Researcher: A glutamate on one of the target's helices sits amid the nanobody's contacts, with small hydrophobic residues and more acids nearby. The target is a bacterial L-fucose mutarotase: MLKGIPSLLSPELLKIMMEMGHGDELVLGDGNFPAASCAQRLIRLDGHGVPEILDAILSLFPLDTYVDAPVAVMQVADSDPTVPVIWDEYRRIIAKHQPAKIQEIERFAFYDRARKSYAIIATGETALYANIILKKGVVKE

The starting nanobody, numbered sequentially rather than by an antibody scheme, is: QVQLQESGGGLVQPGGSLRLSCAASGTILSLYENGWYRQAPGKERELVASIYRSGRTLYAESVEGRFTISRDNVKNTLYLQMNSLKPEDTAMYYCRDRRHDSWGQGTQVTVSS

Co-folded model of the target and the binder:
């Protein structure tokens, strides 16, 4: 463990976040997300939900400011009555660390983005439509 | 089956305090993420506070600094300490167990002079 580093952030996850460049993307997949089949680099944090992981990541991870919406969630299909209450937690967490817009991406486009991402975190999140993509920005002095 | 029972609501003057409780059965709160939500008449249900498995907390901007969420693992009970209450805090308050997507029946908080 290190001073100033959330203990939830494993050495493997820290290494991946440090290796990511400007514009690389990191996906946090809910428990139903096909993380293992989509990931170029897979990290397992199955014992944790997405909001807790997101809060820990964003304490260190800069969001891109060169795009309108550096954060993306998976759009709920028109036929699905699910209301993803968990997105309210995401909005508050993002606002706390670095205010940024959240875009909604159609399901198949979301999978395509995830396959191109630098890494995917497999989480134990049980909420539906809890998947989130983060685009890395730049650290400024 | 998960059962959540809220209590502690009531009528209070602006600037007052209340402590809400949510007794849980059929789940172990310390193993999962839990939270308080509220709904005012004619408005959507909104997040008030969350507590995560690690004990980390998250608050809505409108209540930060005034409300405190906590969990008693021995009693399997979730709490919301509400200080410096405002008329805008008037709502039905619900506790939620995210693991099972379960809600309590709610407890009414009314802040008026």
């Amino acid at each position: 463990m290190l001073k100033g580093i959330p203990s939830l952030l494993s050495p493997e996850l820290l290494k991946i976040m440090m290796e990511m460049g400007h514009g690389d993307e990191l996906v946090l997949g809910d428990g139903n997300f096909p993380a293992a089949s989509c990931a170029q680099r897979l990290i397992r944090l199955d014992g944790h939900g997405v909001p807790e992981i997101l809060d820990a990541i964003l304490s260190l991870f800069p969001l891109d400011t060169y795009v309108d919406a550096p954060v993306a969630v998976m759009q709920v299909a028109d036929s699905d009555p699910t209301v993803p209450v968990i997105w309210d937690e995401y909005r508050r967490i993002i606002a706390k660390h670095q205010p940024a817009k959240i875009q909604e991406i159609e399901r198949f486009a979301f999978y395509d983005r995830a396959r191109k991402s630098y890494a995917i975190i497999a989480t134990g999140e049980t909420a539906l439509y809890a998947n989130i993509i983060l685009k890395k920005g730049v650290v400024k002095e | 089956q998960v059962q959540l029972q809220e209590s502690g609501g009531g009528l209070v003057q602006p600037g007052g305090s209340l402590r809400l409780s949510c007794a849980a059965s059929g789940t172990i709160l310390s193993l999962y993420e839990n939270g308080w939500y509220r709904q005012a008449p004619g408005k959507e249900r909104e997040l008030v506070a969350s507590i995560y498995r690690s004990g980390r907390t998250l608050y809505a901007e409108s209540v930060e600094g005034r409300f405190t969420i906590s969990r008693d693992n021995v009693k399997n009970t979730l709490y919301l300490q509400m200080n410096s209450l405002k008329p805008e805090d008037t709502a039905m308050y619900y506790c939620r167990d995210r693991r099972h997507d379960s809600w309590g029946q709610g407890t009414q908080v009314t802040v008026s002079s």

Modeller: That glutamate is Glu89. The binder's Tyr37, Ser50 and Tyr52 hydrogen-bond to it, and Arg98 forms a salt bridge. Every structure and binding effect here is computed, not measured.

Researcher: What does His100Tyr in CDR3 do?

Modeller: It is predicted to strengthen binding greatly, and becomes the current lead. Neither side chain steadily touches the target, so the effect is presumably indirect. Binder Glu33 now rests on target Pro51 and is clear of the like-charged Glu125. Binder Tyr52 gains packing on target Asp55, while Tyr37 loses its hydrogen bond to Glu89.

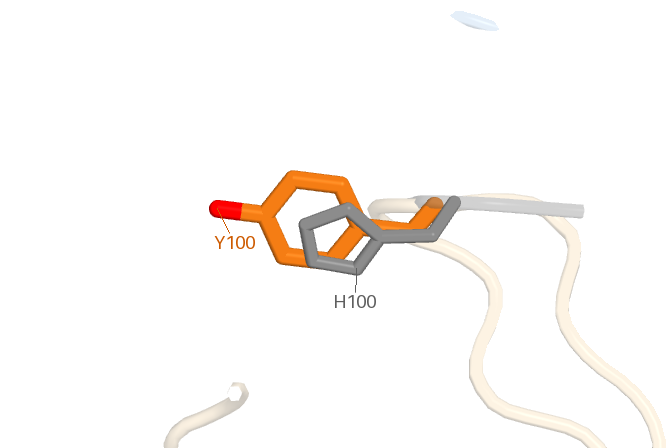
His100Tyr, with the old side chain gray and the new one orange; target residues, blue in these close-ups, are too distant to be drawn. Throughout, dashed lines are the polar contacts of just the one model drawn; the description keeps to bonds found in a majority of the models.

Researcher: With Tyr100 carried forward, how about Leu58Asp in CDR2?

Modeller: Computed binding goes down sharply. The leucine lies against target Arg92 and Ile93, and with aspartate no reliable binding mode emerges. A short, charged side chain probably cannot replace that nonpolar packing, even beside an arginine.

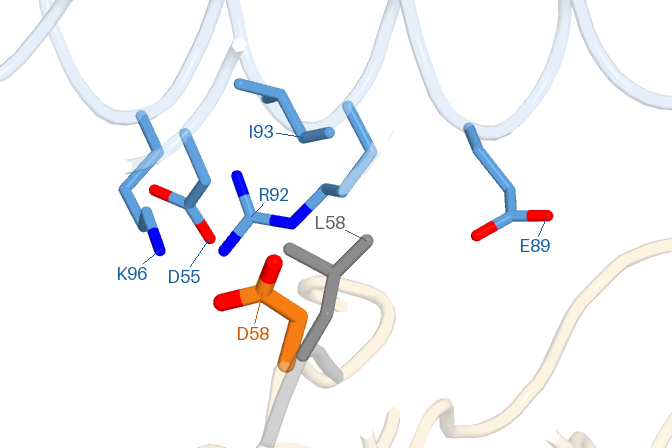
Leu58Asp, overlaid on the earlier pose, with target Glu89, Arg92 and Ile93.

Researcher: And Ser50His, also in CDR2?

Modeller: It underperforms the current lead badly in silico. The serine only grazes target Glu89, and the variant has no dependable placement. So light a contact explains little, though a ring may be too bulky here.

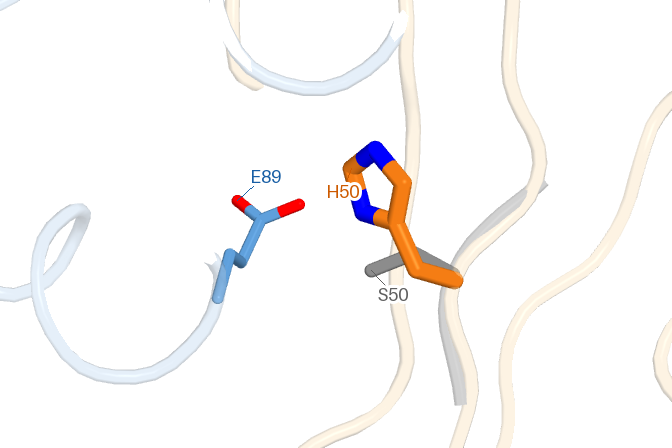
Ser50His, overlaid on the earlier pose, with target Glu89.

Researcher: What comes of Arg99Asn in CDR3?

Modeller: That is predicted to impair binding severely. The arginine merely brushes target Thr126, yet with asparagine the complex becomes uncertain. The contacts do not account for this, although losing positive charge near an acidic surface might contribute.

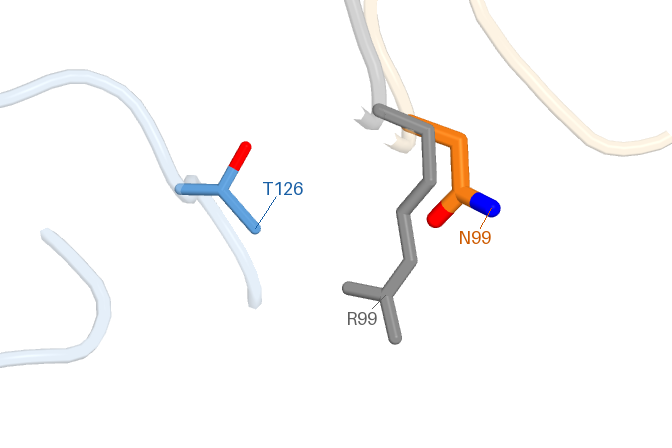
Arg99Asn, with target Thr126.

Researcher: How does Leu58Ile fare?

Modeller: Computed binding drops steeply. Leucine's packing on target Arg92 and Ile93 gives way to an unresolved interface. Isoleucine is just as hydrophobic but branches nearer the backbone, which suggests that shape matters too.

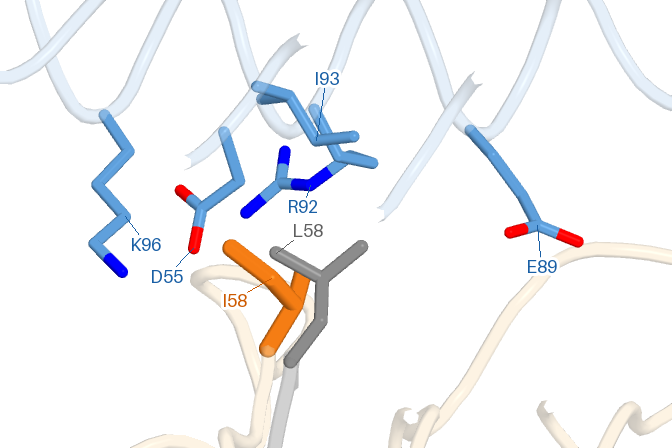
Leu58Ile, with target Glu89, Arg92 and Ile93.

Researcher: What about Tyr52His in CDR2?

Modeller: It is predicted to weaken binding greatly. In the current lead, the tyrosine covers target Pro51, Glu52 and Asp55 and hydrogen-bonds to Asp55. The histidine variant finds no convincing fit, perhaps because its smaller ring cannot span that patch.

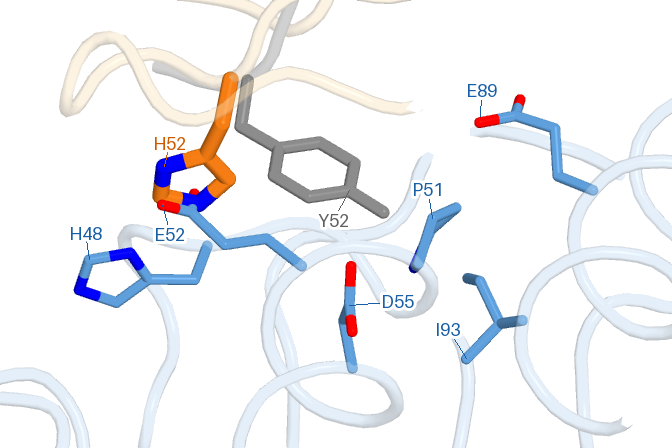
Tyr52His, overlaid on the earlier pose, with target Pro51, Glu52 and Asp55.

Researcher: And if the step is Leu58His?

Modeller: It falls far short of the current lead in silico, with no trustworthy docking. A flat, polar ring seems a poor substitute against target Arg92 and Ile93. Aspartate, isoleucine and histidine all point to a need for leucine's particular nonpolar shape.

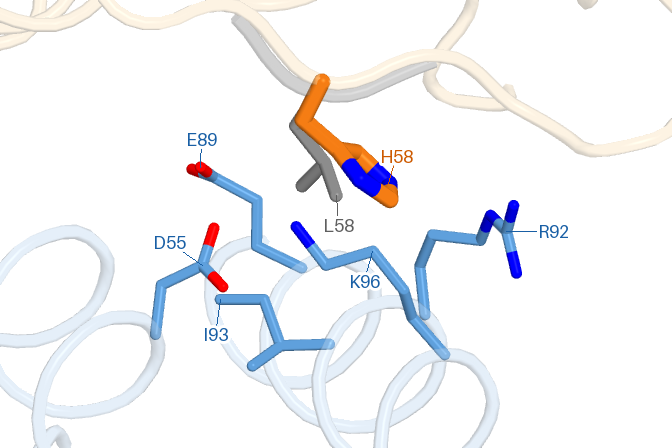
Leu58His, overlaid on the earlier pose, with target Glu89, Arg92 and Ile93.

Researcher: What does Ser54Thr do in CDR2?

Modeller: Computed binding goes down. The serine hydrogen-bonds to target Glu52 through both side chain and backbone. Threonine keeps the side-chain bond and adds packing, but the backbone bond disappears. Its extra methyl group may nudge the loop out of position.

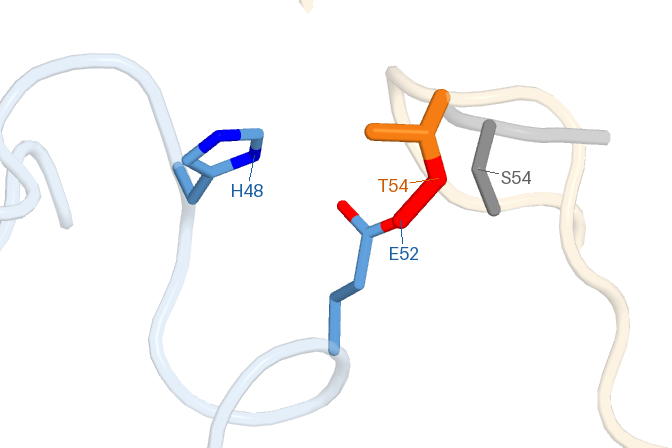
Ser54Thr, with target His48 and Glu52.

Researcher: How about Tyr52Ser?

Modeller: The change is predicted to impair binding heavily, and the nanobody's position becomes doubtful. Serine retains a hydroxyl, but probably has neither the reach to bond with target Asp55 nor the surface to cover Pro51 and Glu52.

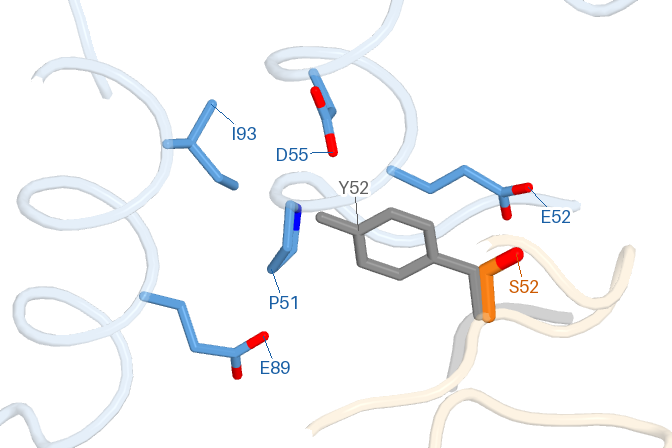
Tyr52Ser, overlaid on the earlier pose, with target Pro51, Glu52 and Asp55.

Researcher: And Ser54Leu?

Modeller: It underperforms by a wide margin in silico, yielding no credible complex. Leucine lacks the hydroxyl that serine offers target Glu52, and it is bulkier. Taken with threonine, this suggests the position suits a small hydrogen-bond donor.

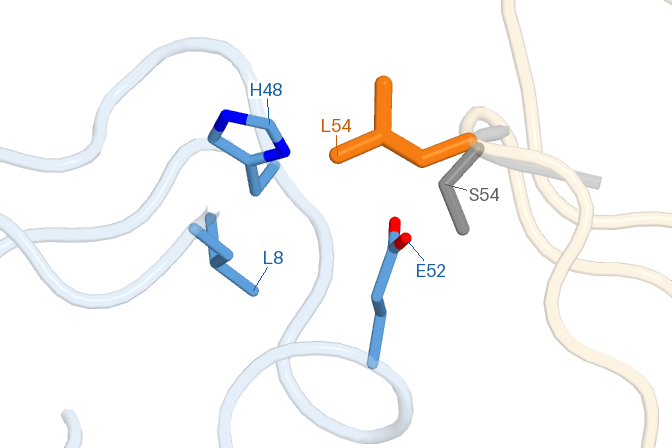
Ser54Leu, overlaid on the earlier pose, with target Leu8, His48 and Glu52.

Researcher: What happens with Arg98Phe in CDR3?

Modeller: Computed binding falls a long way. The arginine lies against target Pro51 and Ile86, forms salt bridges with Glu89 and Glu125, and makes a backbone hydrogen bond with Thr126. The variant has no settled orientation, plausibly because phenylalanine can pack but cannot pair with those acids.

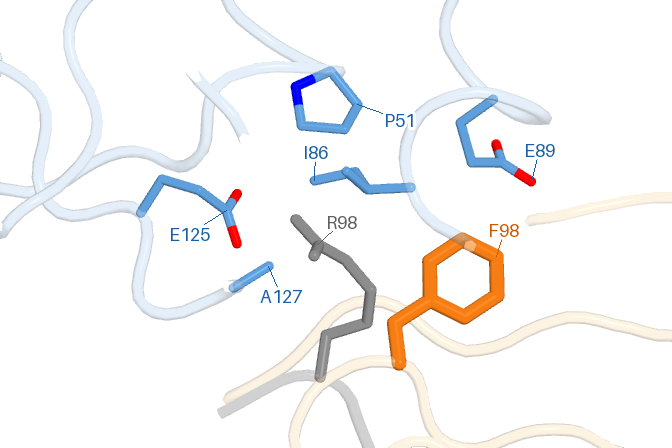
Arg98Phe, with target Pro51, Ile86, Glu89 and Glu125.

Researcher: And Arg98Pro?

Modeller: Proline is predicted to weaken binding drastically, leaving the interface ill-defined. Like phenylalanine, it offers no charge to target Glu89 and Glu125, which is the likely shared cause. It also restricts the backbone and removes its amide hydrogen.

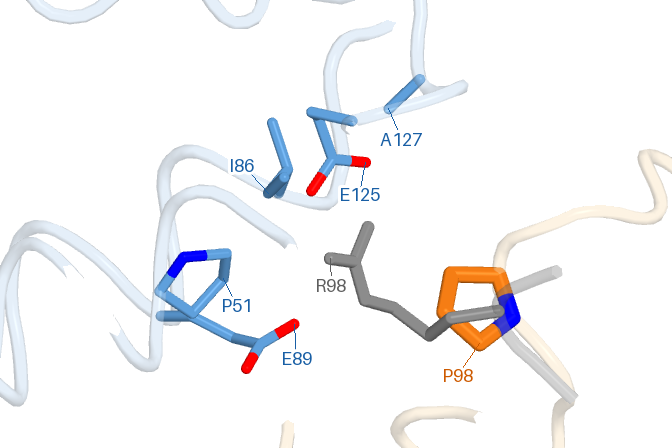
Arg98Pro, overlaid on the earlier pose, with target Ile86, Glu89 and Glu125.

Researcher: Where does Tyr52Leu land?

Modeller: Far below the current lead in silico, and without a reliable arrangement on the target. Leucine is hydrophobic, but lacks tyrosine's broad face and its hydrogen bond to target Asp55. Either could matter over Pro51 and Glu52.

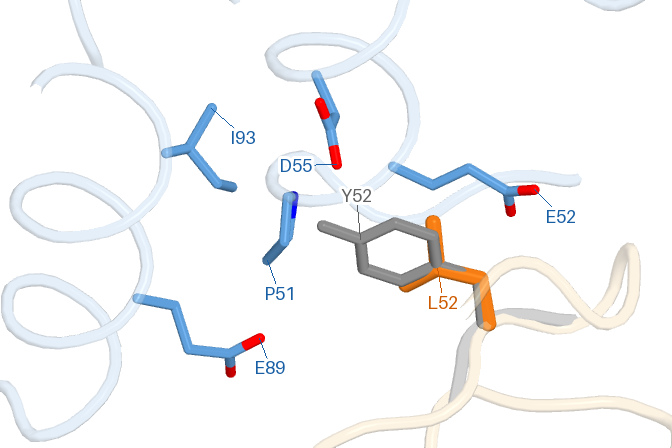
Tyr52Leu, overlaid on the earlier pose, with target Pro51, Glu52 and Asp55.

Researcher: What about Arg96Tyr in CDR3?

Modeller: It is predicted to improve binding, and becomes the current lead. Both side chains rest on target Val85, but an uncharged ring may suit that nonpolar partner better. Elsewhere, binder Tyr52 leaves target Asp55 and hydrogen-bonds to Glu89, while binder Arg56 forms a salt bridge with Asp55. Arg98 gains packing on target Ala127, and Glu33 loses its packing on target Pro51.

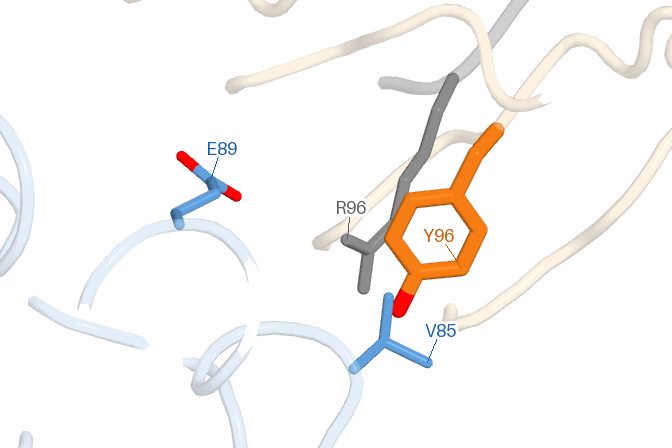
Arg96Tyr, with target Val85 and Glu89.

Researcher: With Tyr96 and Tyr100 in place, what does Tyr52Trp do?

Modeller: Computed binding goes up greatly, and the change is kept. Tryptophan preserves the packing on target Pro51 and Glu52 and the hydrogen bond to Glu89, and extends onto Asp55 and Ile93. Binder Leu47 also gains packing on target Asp88, Ser50 a hydrogen bond to Glu89, and Arg56 a salt bridge with Glu52. Given histidine, serine and leucine, the likely requirement is a large aromatic surface carrying a donor.

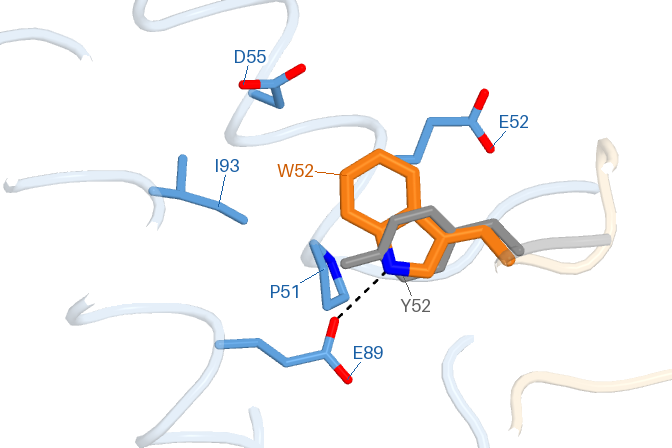
Tyr52Trp, with target Pro51, Glu52, Asp55, Glu89 and Ile93.

Researcher: Which design is best overall?

Modeller: The one with Tyr52Trp+Arg96Tyr+His100Tyr, which far outperforms the start in silico and has a confidently predicted interface: QVQLQESGGGLVQPGGSLRLSCAASGTILSLYENGWYRQAPGKERELVASIWRSGRTLYAESVEGRFTISRDNVKNTLYLQMNSLKPEDTAMYYCYDRRYDSWGQGTQVTVSS

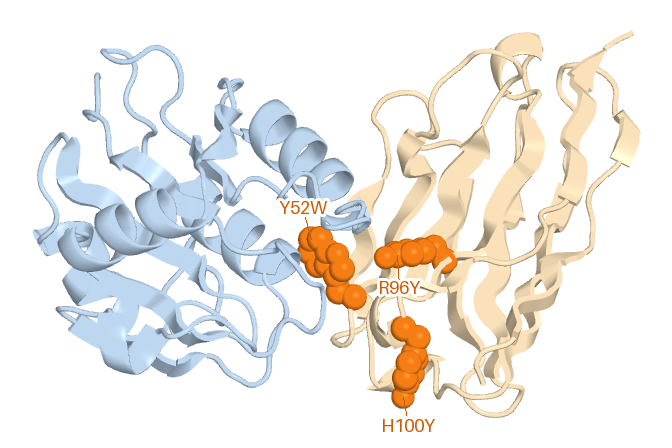
The final complex, with the target pale blue, the binder pale orange and the side chains that differ from the start as orange spheres.

Researcher: So what does this target want from a binder?

Modeller: The predictions favor donors and positive charge facing its acids, with well-fitted packing alongside. Binder position 52 does best with tryptophan, spanning target Pro51 to Ile93 and bonding to Glu89. Arg98 pairs with target Glu89 and Glu125, Leu58 fits against Arg92 and Ile93, and Ser54 bonds to Glu52. Tyrosine is favored at 96, over target Val85, and at 100, for reasons the contacts leave unclear. Binder Arg56 and Glu64 add salt bridges, though neither is tested here.

The predictions argue against shrinking position 52, removing the charge at 98 or 99, adding bulk at 50 or 54, and replacing Leu58, even with its isomer isoleucine.